# Nanobody edits against a Bacillaceae phage head-tail connector protein

Target, a phage head-tail connector protein: MALVEDVATIGQIDKLKYAEYLSVMVPLLLEFAEDKCNNKFDGVDENGNLEPPTGVKVFIAESIKHNLSAQGITSRSMGSVSYSYDTDLPEKIVKHLKPYKKLRW

Starting nanobody, numbered sequentially along the chain: QVQLQESGGGLVQAGGSLRLSCAASGTISRIYVMGWYRQAPGKERELVASIASNGITNYADSVKGRFTISRDNAKNTVYLQMNSLKPEDTAVYYCAVFLLERGPPVPLYLYWGQGTQVTVSS

The two are predicted to dock like this:
């Protein structure tokens, strides 16, 4: 199952209603997790779909839920729209990444 | 400013194929996500497929296995290969790009193309 679908399932996020938001935020939050962990989550499933560890998927799903409920506001107008996202996430969400952190030198 | 140039639309018989292209140009920061949306008469615009710079894709359920999105980062161009086309695929197809810019909070700007008509006859 593709990563966006997995995240939407874990977070109970309506993937039709939030398709546009998910298409941007899932890859952004994966990059955030990789930077935070000093790690690469490039493992794939049997179909070649990107398959990060479950805890990373939970982190992404919880981060999206947090931003949607708190500050995931999108304005739309003819021709352009903008999104903003908050990278200052609650510790209870960020701690899902703890098992995947690698040391830096 | 970003300009989007779409091409590849047209009329095709059911079971046929089309390849859509969209090139982004102008003063471009970082193009993070490129994708295709479509709108049929009387319906809301829906995601067809998207691809992020790190390779993550998202497909609508209705096109999985039939459509393939790809991108050429050197040309800032996204492609949609549409195979096994059905009459229900008839719509105006819009190219969309999300630009990632600097600043807190990190702003993302969405730009749309003008749209290209795809018509699938039965």
């Amino acid at each position: 199952m593709a990563l966006v679908e997995d995240v939407a399932t874990i977070g109970q996020i309506d993937k039709l209603k939030y398709a546009e938001y998910l298409s941007v935020m899932v890859p952004l939050l994966l990059e955030f997790a990789e930077d935070k962990c000093n790690n690469k989550f490039d493992g794939v499933d049997e179909n070649g779909n990107l398959e990060p560890p479950t805890g990373v998927k939970v982190f992404i799903a919880e981060s999206i839920k947090h931003n949607l409920s708190a500050q995931g506001i999108t304005s739309r107008s003819m021709g352009s729209v903008s999104y903003s996202y908050d990278t200052d996430l609650p510790e209870k969400i960020v701690k899902h990444l703890k098992p995947y952190k690698k040391l830096r030198w | 400013q970003v300009q989007l140039q779409e091409s590849g639309g047209g009329l095709v018989q059911a079971g046929g194929s089309l390849r859509l292209s969209c090139a982004a140009s102008g003063t471009i920061s970082r193009i993070y996500v490129m994708g295709w949306y479509r709108q049929a008469p009387g319906k809301e615009r829906e995601l067809v497929a998207s691809i992020a710079s790190n390779g993550i894709t998202n497909y609508a359920d209705s096109v999985k296995g039939r459509f393939t999105i790809s991108r050429d980062n050197a040309k800032n161009t996204v492609y949609l290969q549409m195979n096994s086309l059905k009459p229900e695929d008839t719509a105006v197809y819009y190219c969309a790009v999300f630009l990632l810019e600097r600043g807190p909070p990190v702003p993302l700007y969405l730009y749309w193309g003008q749209g290209t008509q795809v018509t699938v006859s039965s």

All structures and binding changes here come from computational predictions, not measurements.

## p.Phe98Leu

With p.Phe98Leu, the design is predicted to bind worse than the starting nanobody, which remains the parent sequence. The binder's Phe98, in CDR3, rests against target Glu20, Val24 and Tyr83. The leucine version has no reliable docked structure. Leucine keeps the hydrophobicity but probably cannot cover this patch as a broad, flat ring does.

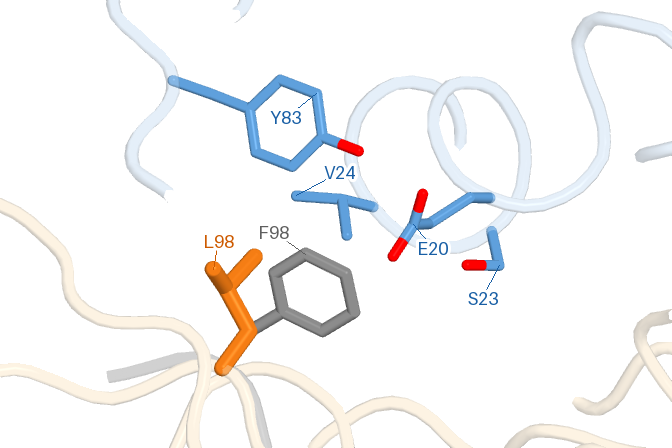
p.Phe98Leu overlaid on the parent's pose, with the old side chain gray, the new one orange, and target Glu20, Val24 and Tyr83 blue. These views use one predicted model apiece and draw its polar contacts as dashes; the text follows the consensus of the predictions, so the two can differ.

## p.Tyr32Asp

The CDR1 edit p.Tyr32Asp is also predicted to bind worse. The binder's tyrosine lies against target Pro27, Leu28 and Glu31, hydrogen bonding to Glu31 and to the backbone of the other two. Aspartate leaves the binding geometry uncertain, plausibly because it removes nonpolar surface and brings a negative charge near that glutamate.

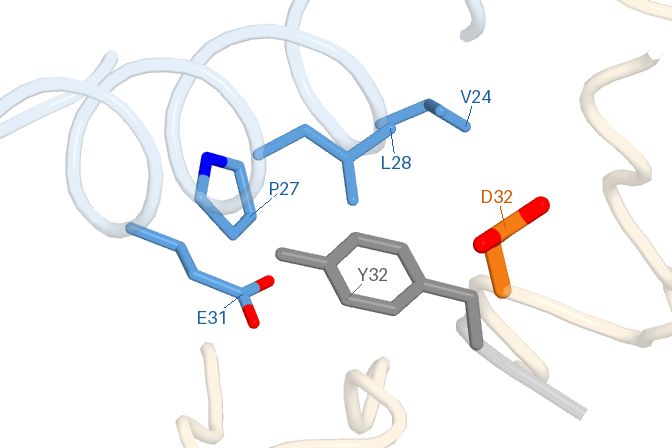
p.Tyr32Asp beside target Pro27, Leu28 and Glu31.

## p.Thr57Pro and p.Leu110Val

Together, p.Thr57Pro and p.Leu110Val are predicted to bind far worse, with no dependable placement on the target. The binder's Thr57 in CDR2 only grazes target Val4, whereas its Leu110 in CDR3 makes both side-chain contact and backbone hydrogen bonding with target Val81. Proline could distort CDR2, and the shorter valine could loosen CDR3, but their effects cannot be separated.

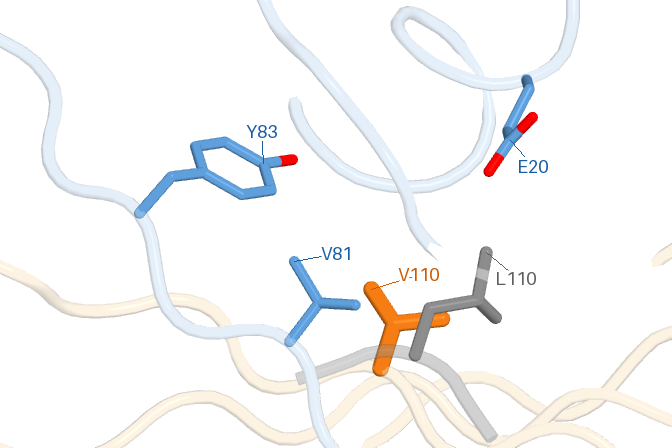
p.Leu110Val near target Glu20, Val81 and Tyr83.

## p.Pro107Gly

A design carrying p.Pro107Gly is predicted to bind worse, and its position on the target is unresolved. The binder's Pro107 hardly meets target Tyr83, so lost contact explains little. Glycine's unusual flexibility may instead unsettle CDR3 just before the stretch that pairs with the target's strand.

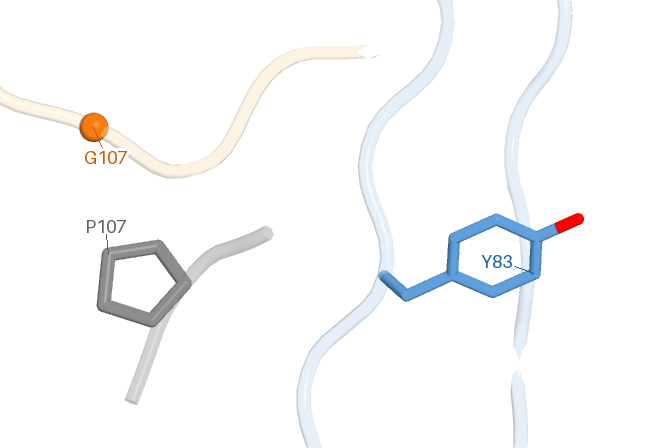
p.Pro107Gly overlaid on the parent's pose, near target Tyr83.

## p.Leu110Ala

On its own, p.Leu110Ala is predicted to bind worse, again without a trustworthy complex. Alanine can in principle form the same backbone hydrogen bonds with target Val81, but it has only a methyl group to pack with. This suggests that the leucine side chain helps hold the two backbones together.

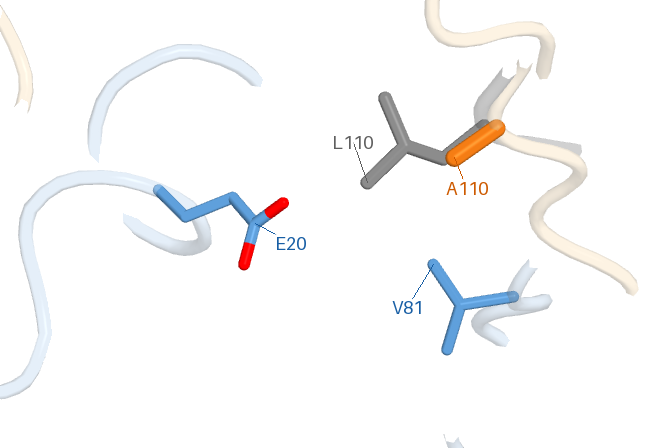
p.Leu110Ala overlaid on the parent's pose, near target Glu20 and Val81.

## p.Tyr32Ser and p.Asn54Asp

Combining p.Tyr32Ser with p.Asn54Asp gives a design predicted to bind far worse. In the parent sequence, both binder residues hydrogen bond to the backbone of target Pro27; the edited design cannot be placed with confidence. Serine gives up the ring's packing, and aspartate lacks the amide that can donate a hydrogen bond to a backbone carbonyl. Either or both could be responsible.

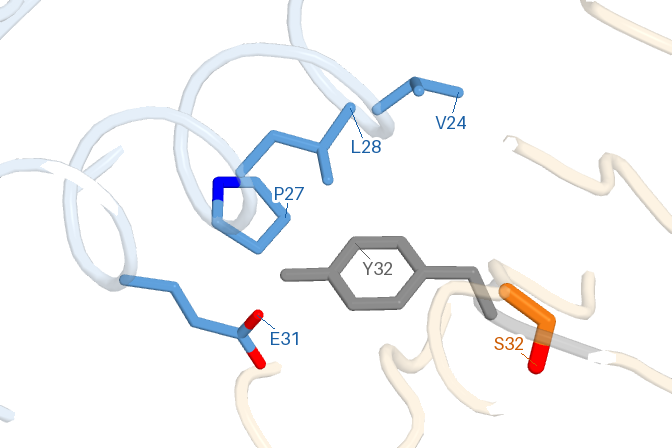
p.Tyr32Ser overlaid on the parent's pose, near target Pro27, Leu28 and Glu31.

## p.Leu108Phe and p.Tyr109Phe

The CDR3 pair p.Leu108Phe and p.Tyr109Phe is predicted to bind far worse and yields no convincing pose. The binder's Leu108 nestles among target Val24, Leu28 and Tyr83, with its backbone bonded to that of Tyr83, while its Tyr109 leans on target Ser82. A ring at 108 may be too bulky, although losing the hydroxyl at 109 could also matter.

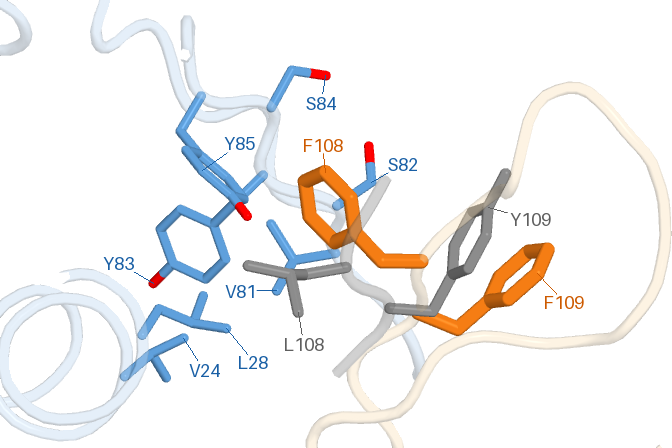
p.Leu108Phe and p.Tyr109Phe overlaid on the parent's pose, by target Val24, Leu28, Ser82 and Tyr83.

## p.Thr57Glu

With p.Thr57Glu, the nanobody is predicted to bind worse and has no well-defined bound arrangement. Threonine's faint contact with target Val4 does not account for this. Its branched side chain may help support the local shape of CDR2.

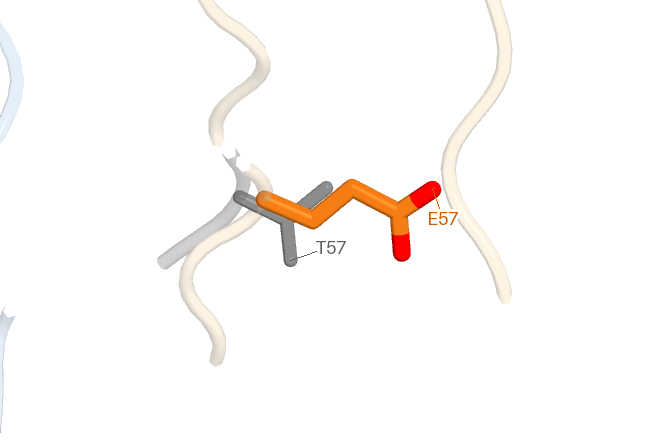
p.Thr57Glu overlaid on the parent's pose, with no target residue close enough to draw.

## p.Leu108Tyr

The single edit p.Leu108Tyr is predicted to bind far worse. Where leucine fits between target Val24, Leu28 and Tyr83, tyrosine gives no reliable fit. Taken with the earlier phenylalanine design, this suggests that the space between the target's helix and strand is too tight for an aromatic ring.

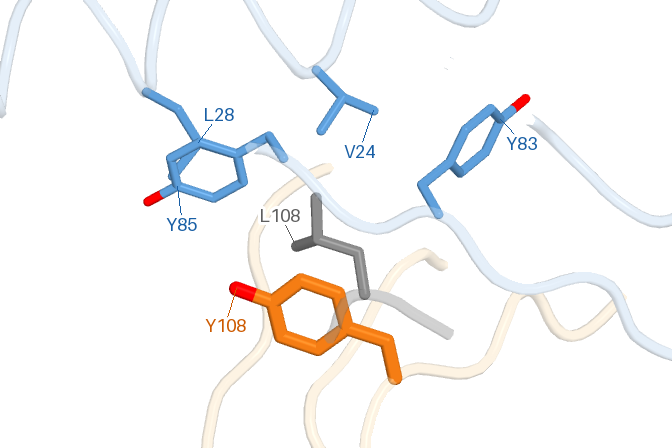
p.Leu108Tyr overlaid on the parent's pose, among target Val24, Leu28 and Tyr83.

## p.Ser53Thr and p.Asn58Tyr

The CDR2 edits p.Ser53Thr and p.Asn58Tyr are predicted to bind better, and this design becomes the parent sequence. Binder position 53 only brushes target Glu31 with either residue. At 58, asparagine's contact with target Val4 gives way to tyrosine lying against target Ala19 and Ser23, small side chains that leave room for a ring.

In the binder's framework, Tyr37 gains a hydrogen bond to target Glu20, and Trp112 now meets target Gly79. The new tyrosine looks the likelier contributor, but neither edit is tested alone.

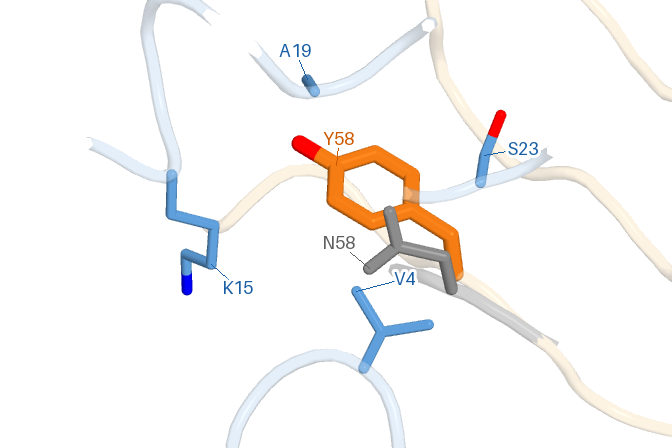
p.Asn58Tyr near target Val4, Ala19 and Ser23.

## p.Ile56Tyr and p.Tyr58Glu

Adding p.Ile56Tyr and p.Tyr58Glu gives a design predicted to bind far worse, with its docking left uncertain. The binder's Ile56 sits against a hydrophobic cluster of target Leu3, Pro27, Leu30 and Leu50, which tyrosine may crowd. Glutamate at 58 meanwhile replaces the ring on target Ala19 and Ser23 with a charged group. The loss cannot be assigned to just one.

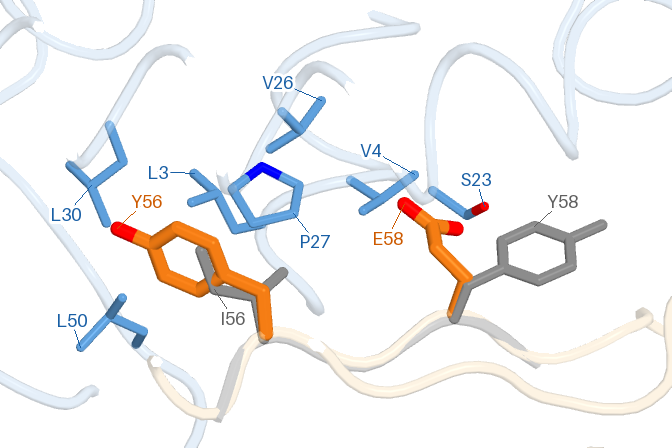
p.Ile56Tyr and p.Tyr58Glu overlaid on the parent's pose, near target Leu3, Ser23, Pro27, Leu30 and Leu50.

## p.Tyr32Gly

Removing a side chain with p.Tyr32Gly is predicted to make the design bind worse. Tyrosine's packing and backbone-directed hydrogen bonds dwindle to faint contact with target Leu28 and Glu31, and the nanobody shifts.

Binder Arg30 finds a salt bridge to target Asp35, and binder Val33 reaches target Pro27 and Leu28. However, the binder's Tyr37 and Asn54 lose their hydrogen bonds, and its Ile56 leaves target Leu30. Having no side chain at 32 seems to let the whole interface slip.

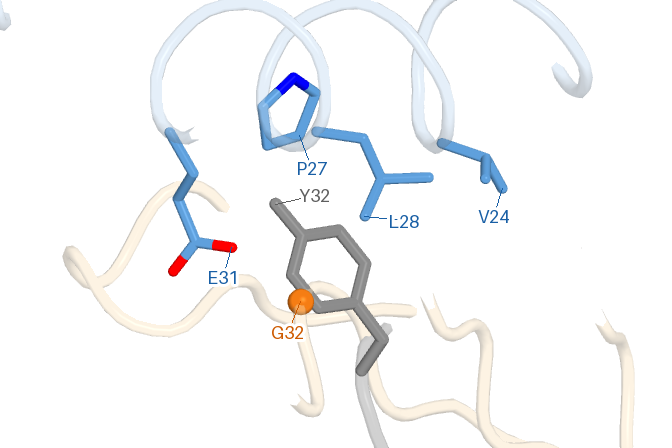
p.Tyr32Gly beside target Pro27, Leu28 and Glu31.

## p.Arg30Leu and p.Pro105Glu

The design with p.Arg30Leu and p.Pro105Glu is predicted to bind far worse, and no credible complex emerges. Leucine cannot reproduce the salt bridge from binder Arg30, in CDR1, to target Glu31. In CDR3, glutamate replaces a rigid proline resting on target Ser84. Lost charge pairing and a looser loop are both plausible causes.

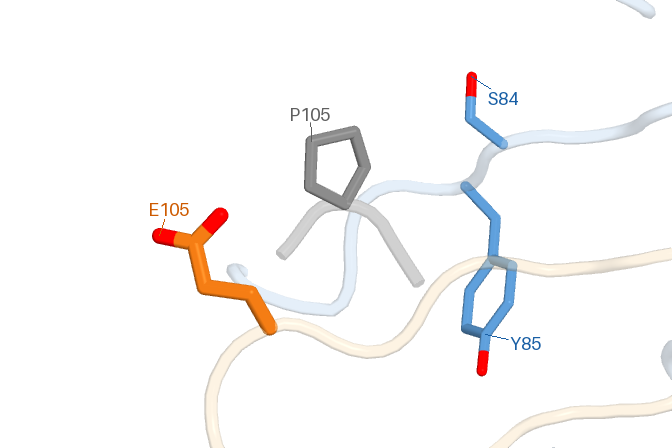
p.Pro105Glu overlaid on the parent's pose, near target Ser84 and Tyr85.

## p.Ile56Val

Trimming one carbon with p.Ile56Val gives a design predicted to bind better, so it is the new parent sequence. Valine keeps the contact with target Pro27 but gives up target Leu3, Leu30 and Leu50. Elsewhere, the backbone of binder Tyr59 gains a hydrogen bond to target Lys15, while binder Tyr109 comes off target Ser82. These contacts do not clearly explain the gain; perhaps the smaller side chain lets CDR2 settle more comfortably.

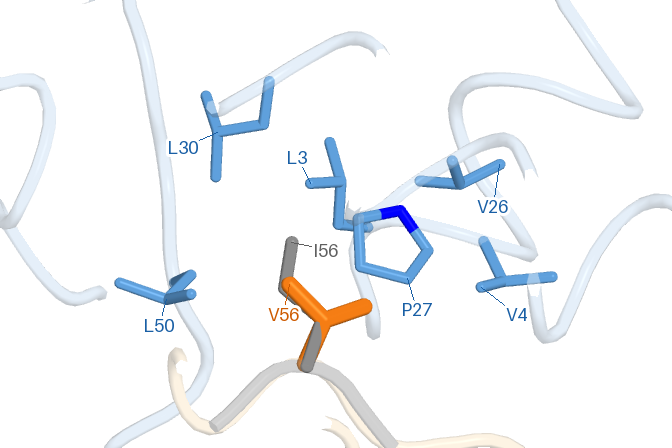
p.Ile56Val near target Leu3, Pro27, Leu30 and Leu50.

## p.Tyr32Thr

With p.Tyr32Thr, the design is predicted to bind about as well as the parent sequence, and the edit is not kept. Threonine retains packing on target Leu28 but loses tyrosine's hydrogen bonds and contacts with target Pro27 and Glu31.

Binder Arg30 regains its salt bridge to target Glu31, absent in this parent, and binder Tyr109 returns to target Ser82. In exchange, binder Tyr58 and Tyr59 release target Lys15, and binder Leu100 leaves target Leu28. These changes may offset each other. A ring at 32 appears dispensable here, where some nonpolar contact remains.

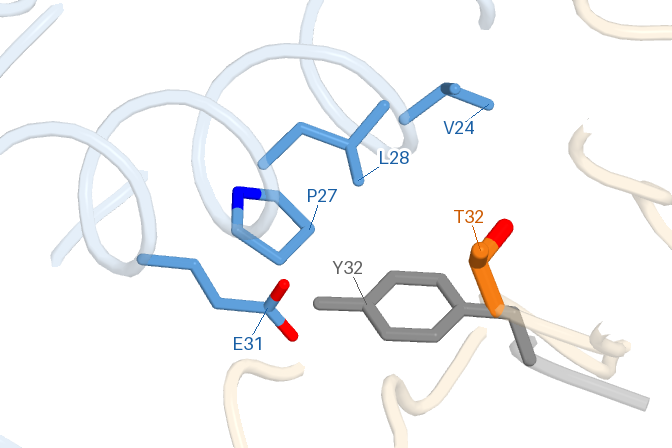
p.Tyr32Thr beside target Pro27, Leu28 and Glu31.

## p.Tyr32Phe

The edit p.Tyr32Phe is predicted to bind better and is carried into the parent sequence. Phenylalanine still covers target Pro27 and Leu28, but drops tyrosine's hydrogen bonds and its contact with target Glu31. Binder Arg30 forms its salt bridge to that glutamate, while binder Tyr59 loses its bond to target Lys15. Nonpolar packing seems to be what counts at 32, and removing the hydroxyl may leave Glu31 freer to pair with arginine.

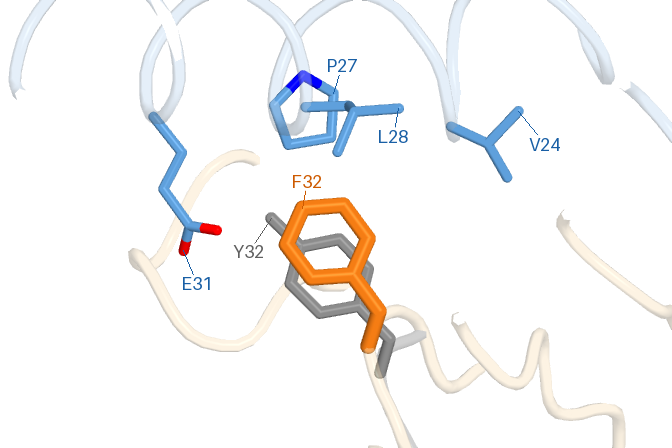
p.Tyr32Phe beside target Pro27, Leu28 and Glu31.

## p.Val33Ala

Next door in CDR1, p.Val33Ala is predicted to bind worse. The binder's valine presses against target Val24, whereas alanine makes no consistent contact with the target. The shorter side chain probably leaves a gap over this hydrophobic part of the helix.

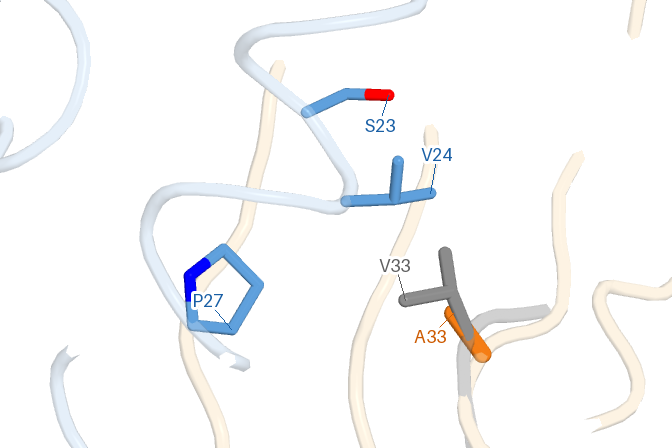
p.Val33Ala near target Ser23, Val24 and Pro27.

## p.Pro107Ser and p.Tyr111Asp

Predicted binding is essentially unchanged by p.Pro107Ser with p.Tyr111Asp, so the parent sequence stays. Binder position 107 skims target Tyr83 and Ser84 with either residue, and position 111 trades a glancing contact with target Gly79 for one with target Ser80. Both look peripheral. Since serine is tolerated in this pair, the earlier result at 107 may reflect glycine's flexibility more than a need for proline.

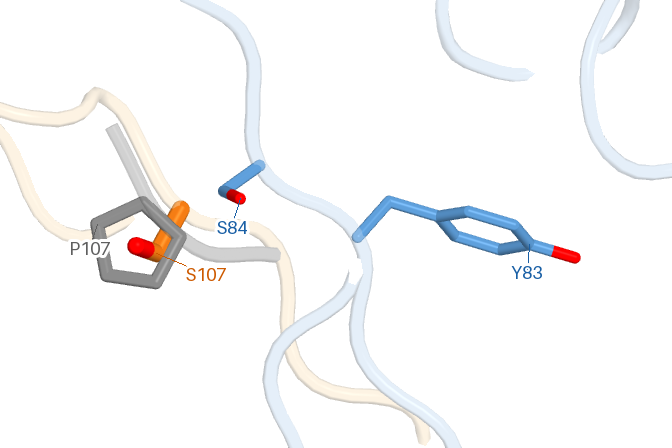
p.Pro107Ser near target Tyr83 and Ser84.

## The resulting design and what the target favors

The best design carries p.Tyr32Phe, p.Ser53Thr, p.Ile56Val and p.Asn58Tyr. It is predicted to bind far better than the starting nanobody, with a confidently modelled interface.

Final sequence: QVQLQESGGGLVQAGGSLRLSCAASGTISRIFVMGWYRQAPGKERELVASIATNGVTYYADSVKGRFTISRDNAKNTVYLQMNSLKPEDTAVYYCAVFLLERGPPVPLYLYWGQGTQVTVSS

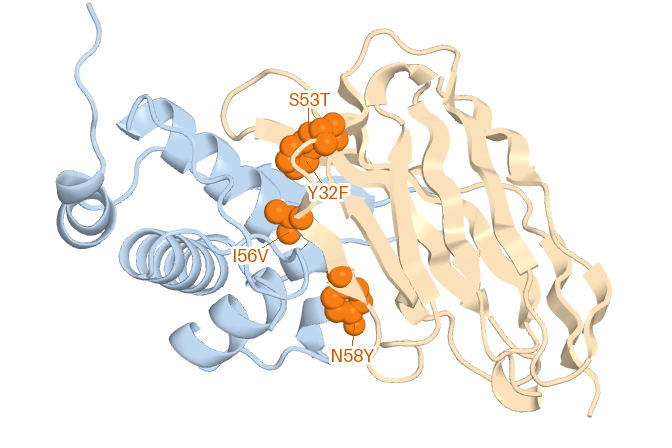
The final complex, with the target pale blue, the binder pale orange and the changed side chains as orange spheres.

Along the target's helix, the predictions favor well-fitted nonpolar side chains. Binder Phe32 covers target Pro27 and Leu28, binder Val33 and Phe98 meet target Val24, and valine suits binder position 56 better than isoleucine. Binder Tyr58 lies over target Ala19 and Ser23, though its benefit is seen only together with Thr53. Polar support comes from binder Arg30, Tyr37 and Asn54, paired respectively with target Glu31, Glu20 and the Pro27 backbone.

Along the target's strand, the predictions favor keeping leucine at binder positions 108 and 110, whose backbones pair with target Tyr83 and Val81. Binder positions 107 and 111 appear more forgiving.

The predictions disfavor aromatic bulk at binder position 108, smaller side chains at 33, 98 or 110, aspartate or glycine at 32, glutamate at 57 and glycine at 107. Overall, they reward a side chain that suits the available space, even when it makes fewer contacts.